The target is the twitching motility protein PilI from Gammaproteobacteria.

Target sequence: MSADLRALRGDPFEQLLALEARLRAARMDAAAGEAQSWTGLGFRLGQTWLVAPRDDVREVIPPPSTTRVPNARGWMRGLANVRGELLAIVDLPALLGLPQAEHQRMQRVLVLNSRRNPVGMLVDEVAGYRQFTPGEQRAEMATQAGPFTPFLLGAFVREGQPWLVFSLHKLVQDESFRSAAL

Starting minibinder: SIQEELEEDARQAENPYLFFLGIFKALAREKERTGTKDPKFLTLLKMAKEQAEDHLEDFIDKARAAS

Folding the sequences together gives this model.
Amino acid sequence: MSADLRALRGDPFEQLLALEARLRAARMDAAAGEAQSWTGLGFRLGQTWLVAPRDDVREVIPPPSTTRVPNARGWMRGLANVRGELLAIVDLPALLGLPQAEHQRMQRVLVLNSRRNPVGMLVDEVAGYRQFTPGEQRAEMATQAGPFTPFLLGAFVREGQPWLVFSLHKLVQDESFRSAAL
Amino acid sequence: SIQEELEEDARQAENPYLFFLGIFKALAREKERTGTKDPKFLTLLKMAKEQAEDHLEDFIDKARAAS
Repeated sequence: MSADLRALRGDPFEQLLALEARLRAARMDAAAGEAQSWTGLGFRLGQTWLVAPRDDVREVIPPPSTTRVPNARGWMRGLANVRGELLAIVDLPALLGLPQAEHQRMQRVLVLNSRRNPVGMLVDEVAGYRQFTPGEQRAEMATQAGPFTPFLLGAFVREGQPWLVFSLHKLVQDESFRSAAL
Repeated sequence: SIQEELEEDARQAENPYLFFLGIFKALAREKERTGTKDPKFLTLLKMAKEQAEDHLEDFIDKARAAS
């Protein structure tokens, strides 16, 4: 933080003007170079690579053993007691109508970053954190992405590889979660 | 619009309650049907009940604040 910004802190109007000037300069610098990046957790569903916003995922765990919920939807894998806490495990490929994984040993569970909604998302593979620049954005790819489309925030392309930005929070807020058990 | 967003937020506030209530009801019915005494199952039933009750209390508190 520069000393110039500290000098402006006492006047709210001048602080607003200084903020607006910094934002304008950042937009100009982004057009000239790569000043900002976006970070997400990479994962795979079927043949599609996606990234969840960094803050959507609390942790990544191996798939725990589950107890099935009777008469639940097919995508409801079951319940797990993980370190004394309830976790509802959702088979995300199944929820989205995708084929079952060929290599189950690569599967992981993405635990949603929500204290009130202890849900884990079973995914086919995790690739770790990925960073993208504004120049890598390809928002048009998020508008015709089949079953993923309702949950997408955007997309990136790097070295010919698409990465769809998938909101786990939008997923659990979807109407499909209202009736997990029939 | 702001109004459309508020209406969607209200609908989504019910999702966690209905989700965990459904899970609790399914486990409770299975316990009644089988008479199971499996400690693993009973622990999950208790945890599902507590999760659903926590969401119900939040719903009640919001309803009182709105009245």

Every structure and binding effect here is a computer prediction, not a measurement.

For L44Y, in the binder's second helix, the model expects binding to fall. In the starting design, our first parent, L44 rests against the target's T67 and L79. With tyrosine there, the binder has no reliable predicted placement on PilI. A long, rigid ring tipped with a hydroxyl may be a poor fit for a spot that takes a compact hydrocarbon, and the parent keeps its leucine.

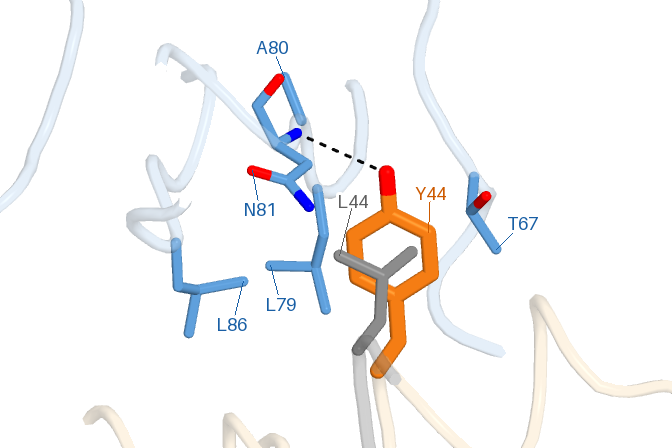
L44Y beside target T67, L79 and L86, with the old side chain in gray, the new one in orange and target residues in blue. Each close-up shows one of several predicted models, with close polar atoms joined by dashes; the discussion ignores those that don't recur across predictions.

It seems that I23Y, in the first helix, is unfavorable to predicted binding. The parent's isoleucine nestles against target M76 and L79, both hydrophobic, while the mutant can't be docked with any certainty. Tyrosine plausibly brings too much bulk and polarity to this greasy patch.

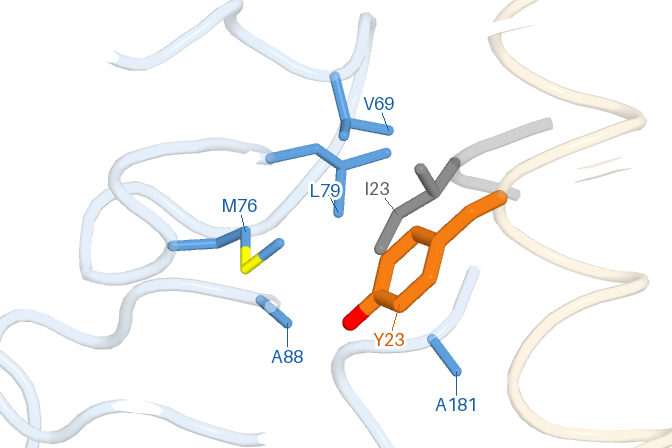
I23Y among target V69, M76, L79 and A88.

Here's my read on L27T: probably a loss in predicted affinity. L27, one turn further along the first helix, only grazes target R68, P70 and L79, yet replacing it leaves the model unsure where the binder sits. Threonine is shorter, more polar and less comfortable in a helix, any of which could undermine a marginal contact.

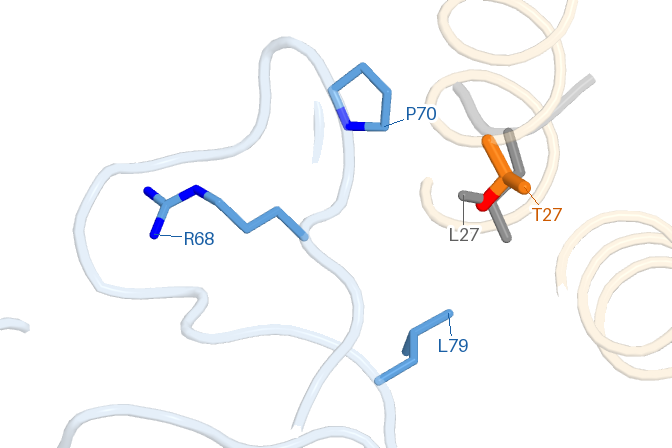
L27T overlaid on the parent's pose, with target R68, P70 and L79.

The computed binding call for M47T is a loss. From the second helix, the parent's methionine lies across target N81, E85 and L86. The mutant yields no dependable complex to inspect, but threonine probably lacks the reach to cover that surface. The starting design remains the parent.

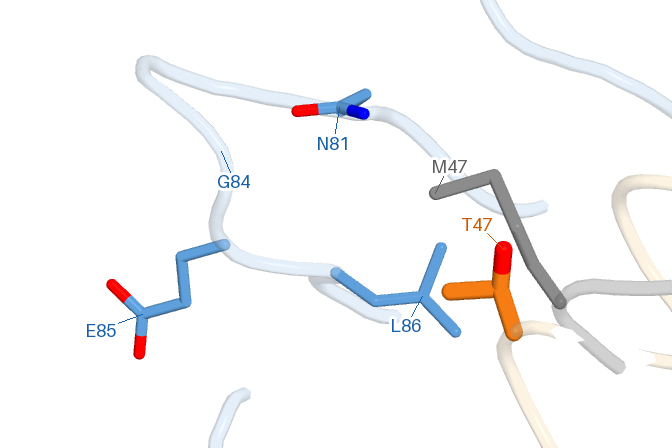
M47T next to target N81, G84, E85 and L86.

For F20R and L27F together, both in the first helix, the model expects binding to rise. F20 leaned on target L86 and P118. Arginine still touches P118, and it adds hydrogen bonds to that residue's backbone and to N117. At binder position 27, the phenyl ring settles against target V69, P70 and L79, a surface leucine hardly reached.

The binder also shifts on the target. Its Q51 leaves target P118 for L86, where it hydrogen bonds to the backbone, while its L44 and M47 lose target L79 and E85, respectively. A hydrogen bond donor by a polar loop and a larger ring on a hydrophobic patch both make chemical sense, but this mutant can't divide the credit between them. It becomes the parent.

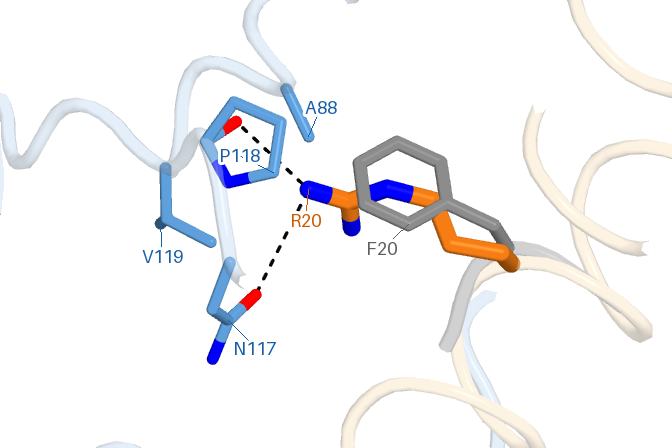
F20R with the two binders superimposed, near target A88, N117, P118 and V119.

Placed in this new parent, R20V and S67A appear strongly unfavorable to modelled binding. Valine can't supply the hydrogen bonds that arginine makes to target N117 and P118, and no convincing pose emerges. S67, at the binder's tail, had no consistent contact with the target, so suspicion falls on R20V, though the pairing leaves that unproven.

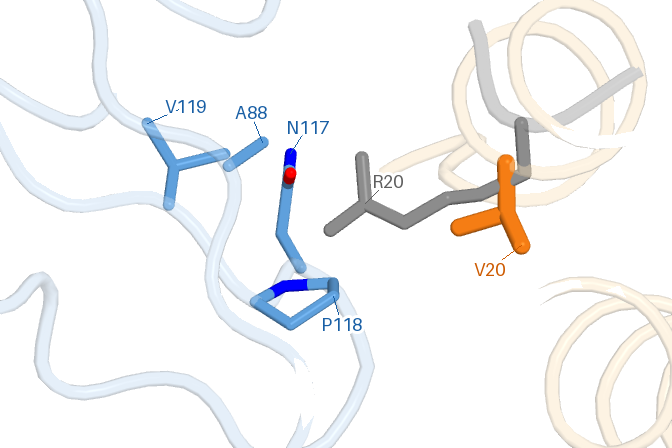
R20V facing target N117, P118 and V119.

My read on R20F with M47V: probably a large loss in predicted affinity. Restoring phenylalanine removes the binder's side-chain donor for target N117 and P118, while valine shortens the residue that lay on target L86. The model can no longer place the binder with confidence. Either mutation could be responsible, so this is not a clean test of the arginine.

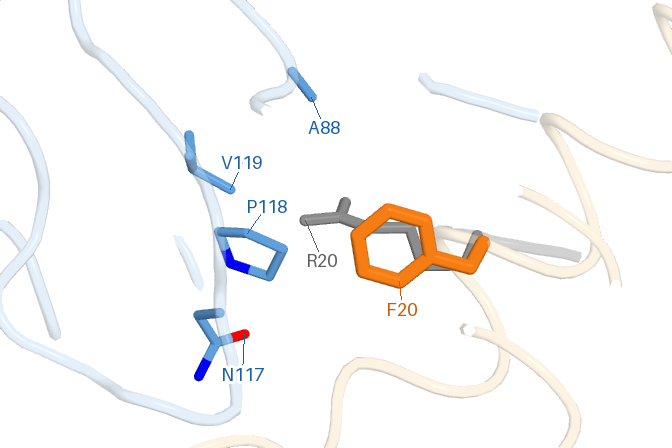
R20F alongside target A88, N117 and P118.

For L44K, the predicted binding call is a heavy loss. The parent's L44 now sits against target T67, and the lysine mutant has no trustworthy pose. Partly burying a charge there could be costly. With tyrosine also faring poorly, the position seems to prefer a medium-sized, nonpolar side chain.

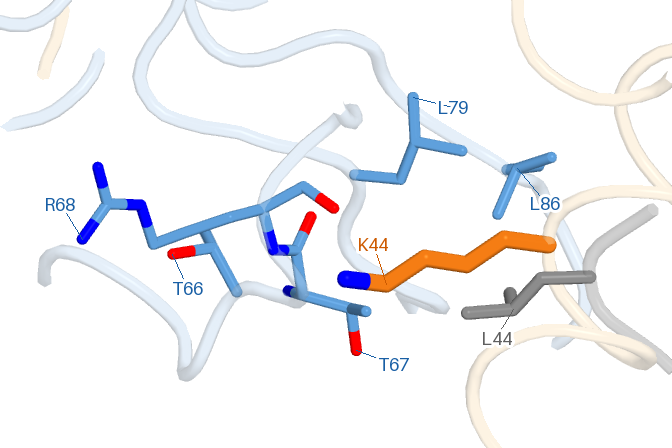
L44K overlaid on the parent's pose, near target T67, R68 and L79.

With M47L, the model expects binding to drop. The swap looks conservative, but where methionine presses against target L86, leucine only brushes it. Taken with the threonine mutant, this suggests that the length and flexibility of an unbranched chain matter here, beyond simple hydrophobicity. M47 stays.

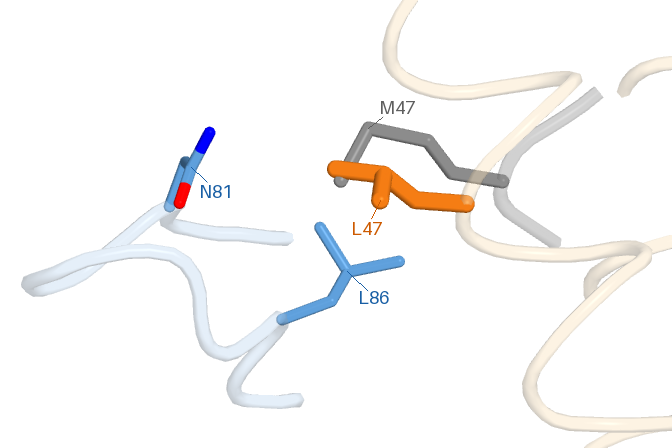
M47L beside target N81 and L86.

K62S, late in the second helix, seems inconsequential for predicted binding. The parent's lysine is close to the like charge of target R116, whereas serine is neutral and scarcely meets it. Binder D9 gains a salt bridge to that arginine and binder P16 comes against it, but binder H55 stops packing there and binder Q12 loses a backbone hydrogen bond with target Q173. The changes may simply cancel, and the mutation isn't kept.

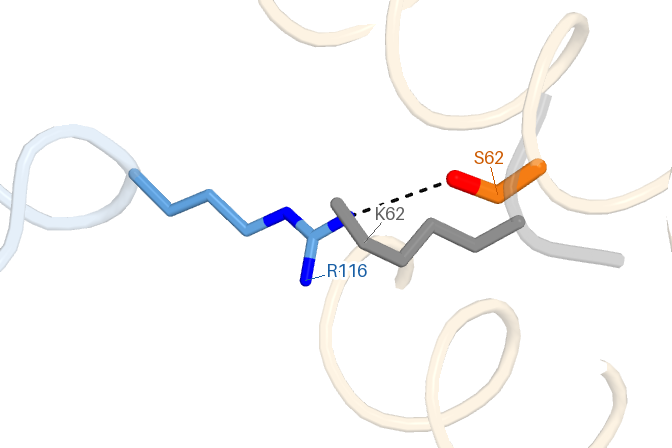
K62S and target R116.

Here's how I read F19W: probably a loss in modelled affinity. F19, on the first helix, is surrounded by target W75, M76, A88, F177 and A180. Tryptophan keeps most of that company, trades A180 for V119 and hydrogen bonds to the backbone of F177. Binder D9 and P16 also engage target R116. However, binder Q12 and N15 lose their hold on target Q173, so the larger ring may win its local contacts by unsettling its neighbors.

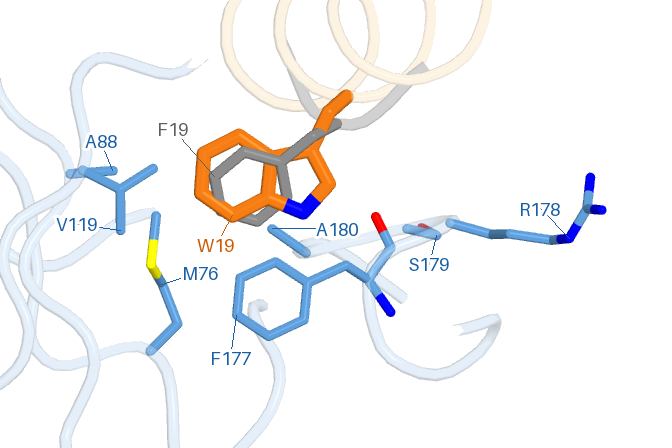
F19W among target M76, A88, V119, F177 and A180.

The computed call for F27I is a large loss of binding. The parent's ring spans target V69, P70 and L79, and with isoleucine the model finds no secure arrangement. Because this mutation comes alone, it shows that F27 matters in this parent. A broad, flat side chain probably covers the patch in a way that the smaller leucine, isoleucine and threonine cannot.

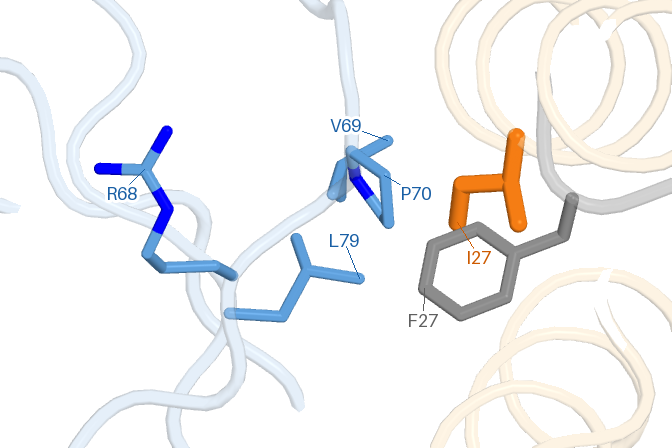
F27I opposite target R68, V69, P70 and L79.

For H55W, in the second helix, the model expects binding to weaken. Histidine both touches target R116 and hydrogen bonds to its backbone. Tryptophan keeps the touch without the bond, and binder P16 comes away from target N117. The bigger ring apparently offers too little in exchange.

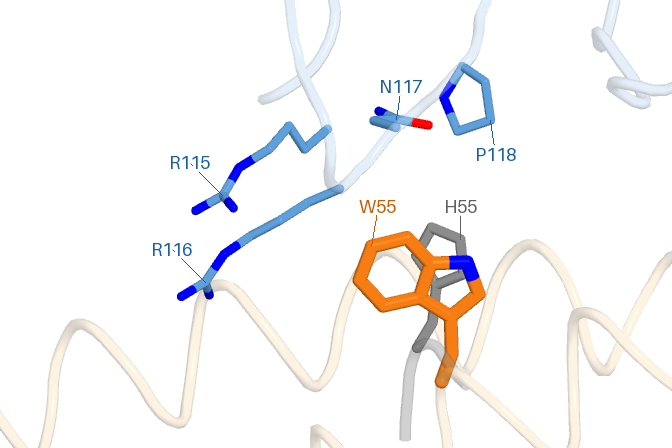
H55W by target R115, R116, N117 and P118.

It seems that P16A, in the first helix, is strongly favorable to predicted binding. Proline lay against target N117; alanine lies against target R116, which also gains a salt bridge from binder D9. Meanwhile binder Q12 and N15 give up hydrogen bonds with target Q173, and binder H55 loses its packing against the arginine.

That mixed ledger doesn't explain so large a gain. One possibility is the backbone: proline lacks an amide hydrogen and restricts local geometry, while alanine fits a helix easily. This mutant becomes the parent, carrying F20R and L27F along.

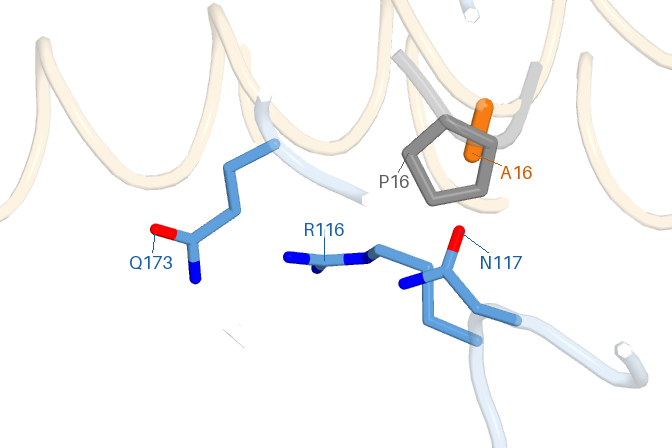
P16A with target R116, N117 and Q173.

My read on D9F plus A26K, both in the first helix: probably lower predicted affinity. Phenylalanine forfeits the D9 salt bridge to target R116 and finds no lasting partner, and binder A16 slips off that arginine too. Lysine extends alanine's contact with target P70 to V69, N71 and A72, hydrogen bonding to the N71 backbone. Those additions, and a few elsewhere, don't appear to compensate, although neither mutation can be blamed alone. Both are dropped.

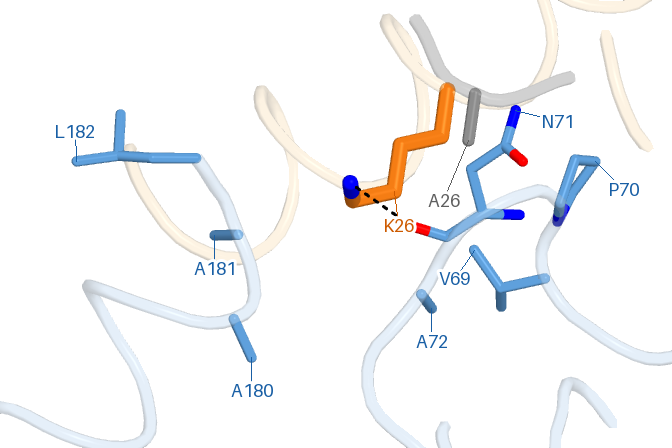
A26K along target V69, P70, N71 and A72.

The modelled binding call for H55L is a gain. Histidine's hydrogen bond to the backbone of target R116 gives way to leucine packing against that residue. Arginine has a hydrocarbon stem beneath its charged tip, which may suit an aliphatic neighbor. Binder A16 moves from target R116 to N117, and binder N15 and R20 gain hydrogen bonds to target Q173 and the L86 backbone, respectively. The binder's D9 salt bridge goes, as does its R20 packing against target P118. This mutant is the new parent.

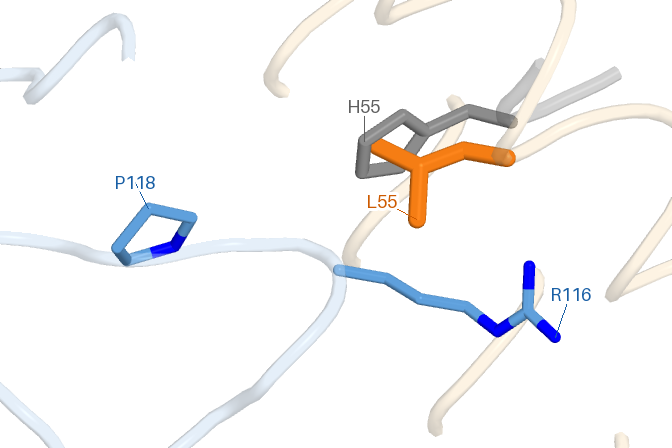
H55L next to target R116 and P118.

For L55F, the model expects binding to fall sharply. Phenylalanine keeps leucine's contact with target R116 and also reaches P118, and the binder's D9 salt bridge returns. But the contacts that binder N15, A16 and R20 gained with leucine are all undone. Since tryptophan also lost ground and leucine beat histidine, a ring here may hold the binder in a less favorable position.

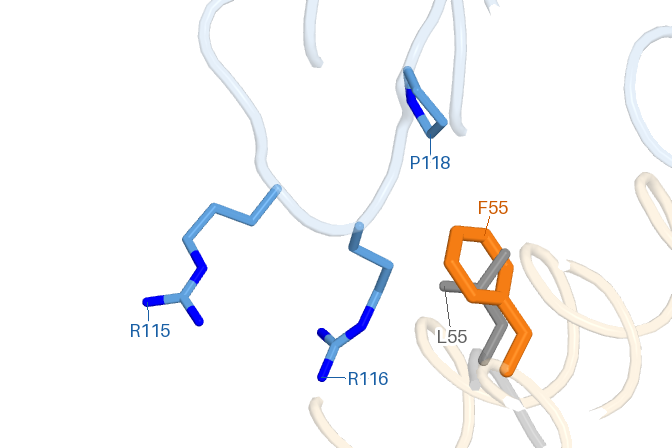
L55F near target R115, R116 and P118.

Added to the parent, A16L and D54Y look highly unfavorable to predicted binding. Leucine touches target R116 as well as alanine's partner, N117. On the second helix, tyrosine gives up the D54 salt bridge to target R116 and makes no stable contact instead. Binder N15, R20 and Q51 also lose hydrogen bonds to target Q173, N117 and L86, respectively. Crowding at position 16, the missing charge at 54, or both could be the cause.

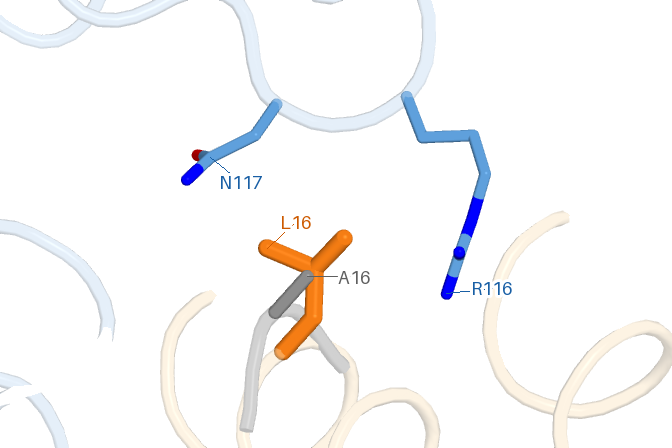
A16L beside target R116 and N117.

The best design overall carries P16A, F20R, L27F and H55L. It is predicted to bind far better than the starting design, and its interface is modelled with confidence.

Final minibinder: SIQEELEEDARQAENAYLFRLGIFKAFAREKERTGTKDPKFLTLLKMAKEQAEDLLEDFIDKARAAS

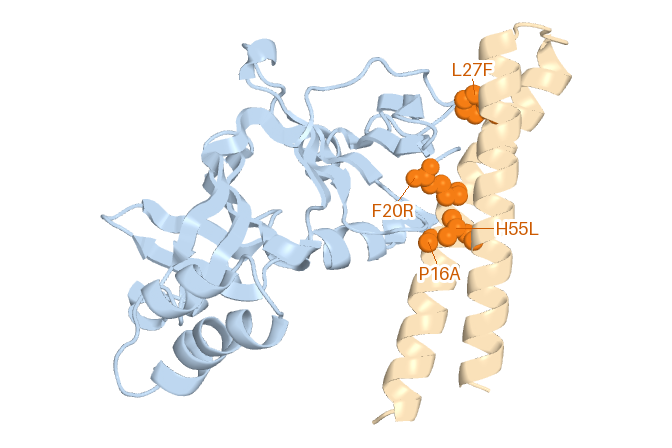
The whole final complex, with PilI in pale blue, the binder in pale orange and side chains that differ from the start as orange spheres.

So what does PilI want from a binder? On its hydrophobic surface, the predictions favor nonpolar side chains of just the right size. From the binder's first helix, that means phenylalanine at 19 against target M76, A88, F177 and A180, isoleucine at 23 against target L79, and phenylalanine at 27 across target V69, P70 and L79. From the second, it means leucine at 44 by target T67 and a long, flexible methionine at 47 over target N81 and L86.

Around the target loop from R116 to P118, they favor mixed chemistry: a small alanine at binder position 16, an aliphatic leucine at 55, and probably a hydrogen bonding arginine at 20, though that position was never changed alone. In the best design, binder D54 and D58 pair with the charge of target R116, while binder N15 hydrogen bonds to target Q173 and R178, and binder Q51 to the backbone of target L86.

The predictions argue against proline at 16, bulkier rings at 19 or 23, smaller side chains at 27, tyrosine or lysine at 44, short or branched replacements at 47, and large aromatics at 55. They also warn against judging a side chain by how much it touches, since W19 and F55 each pick up new contacts while the design as a whole is expected to bind less well.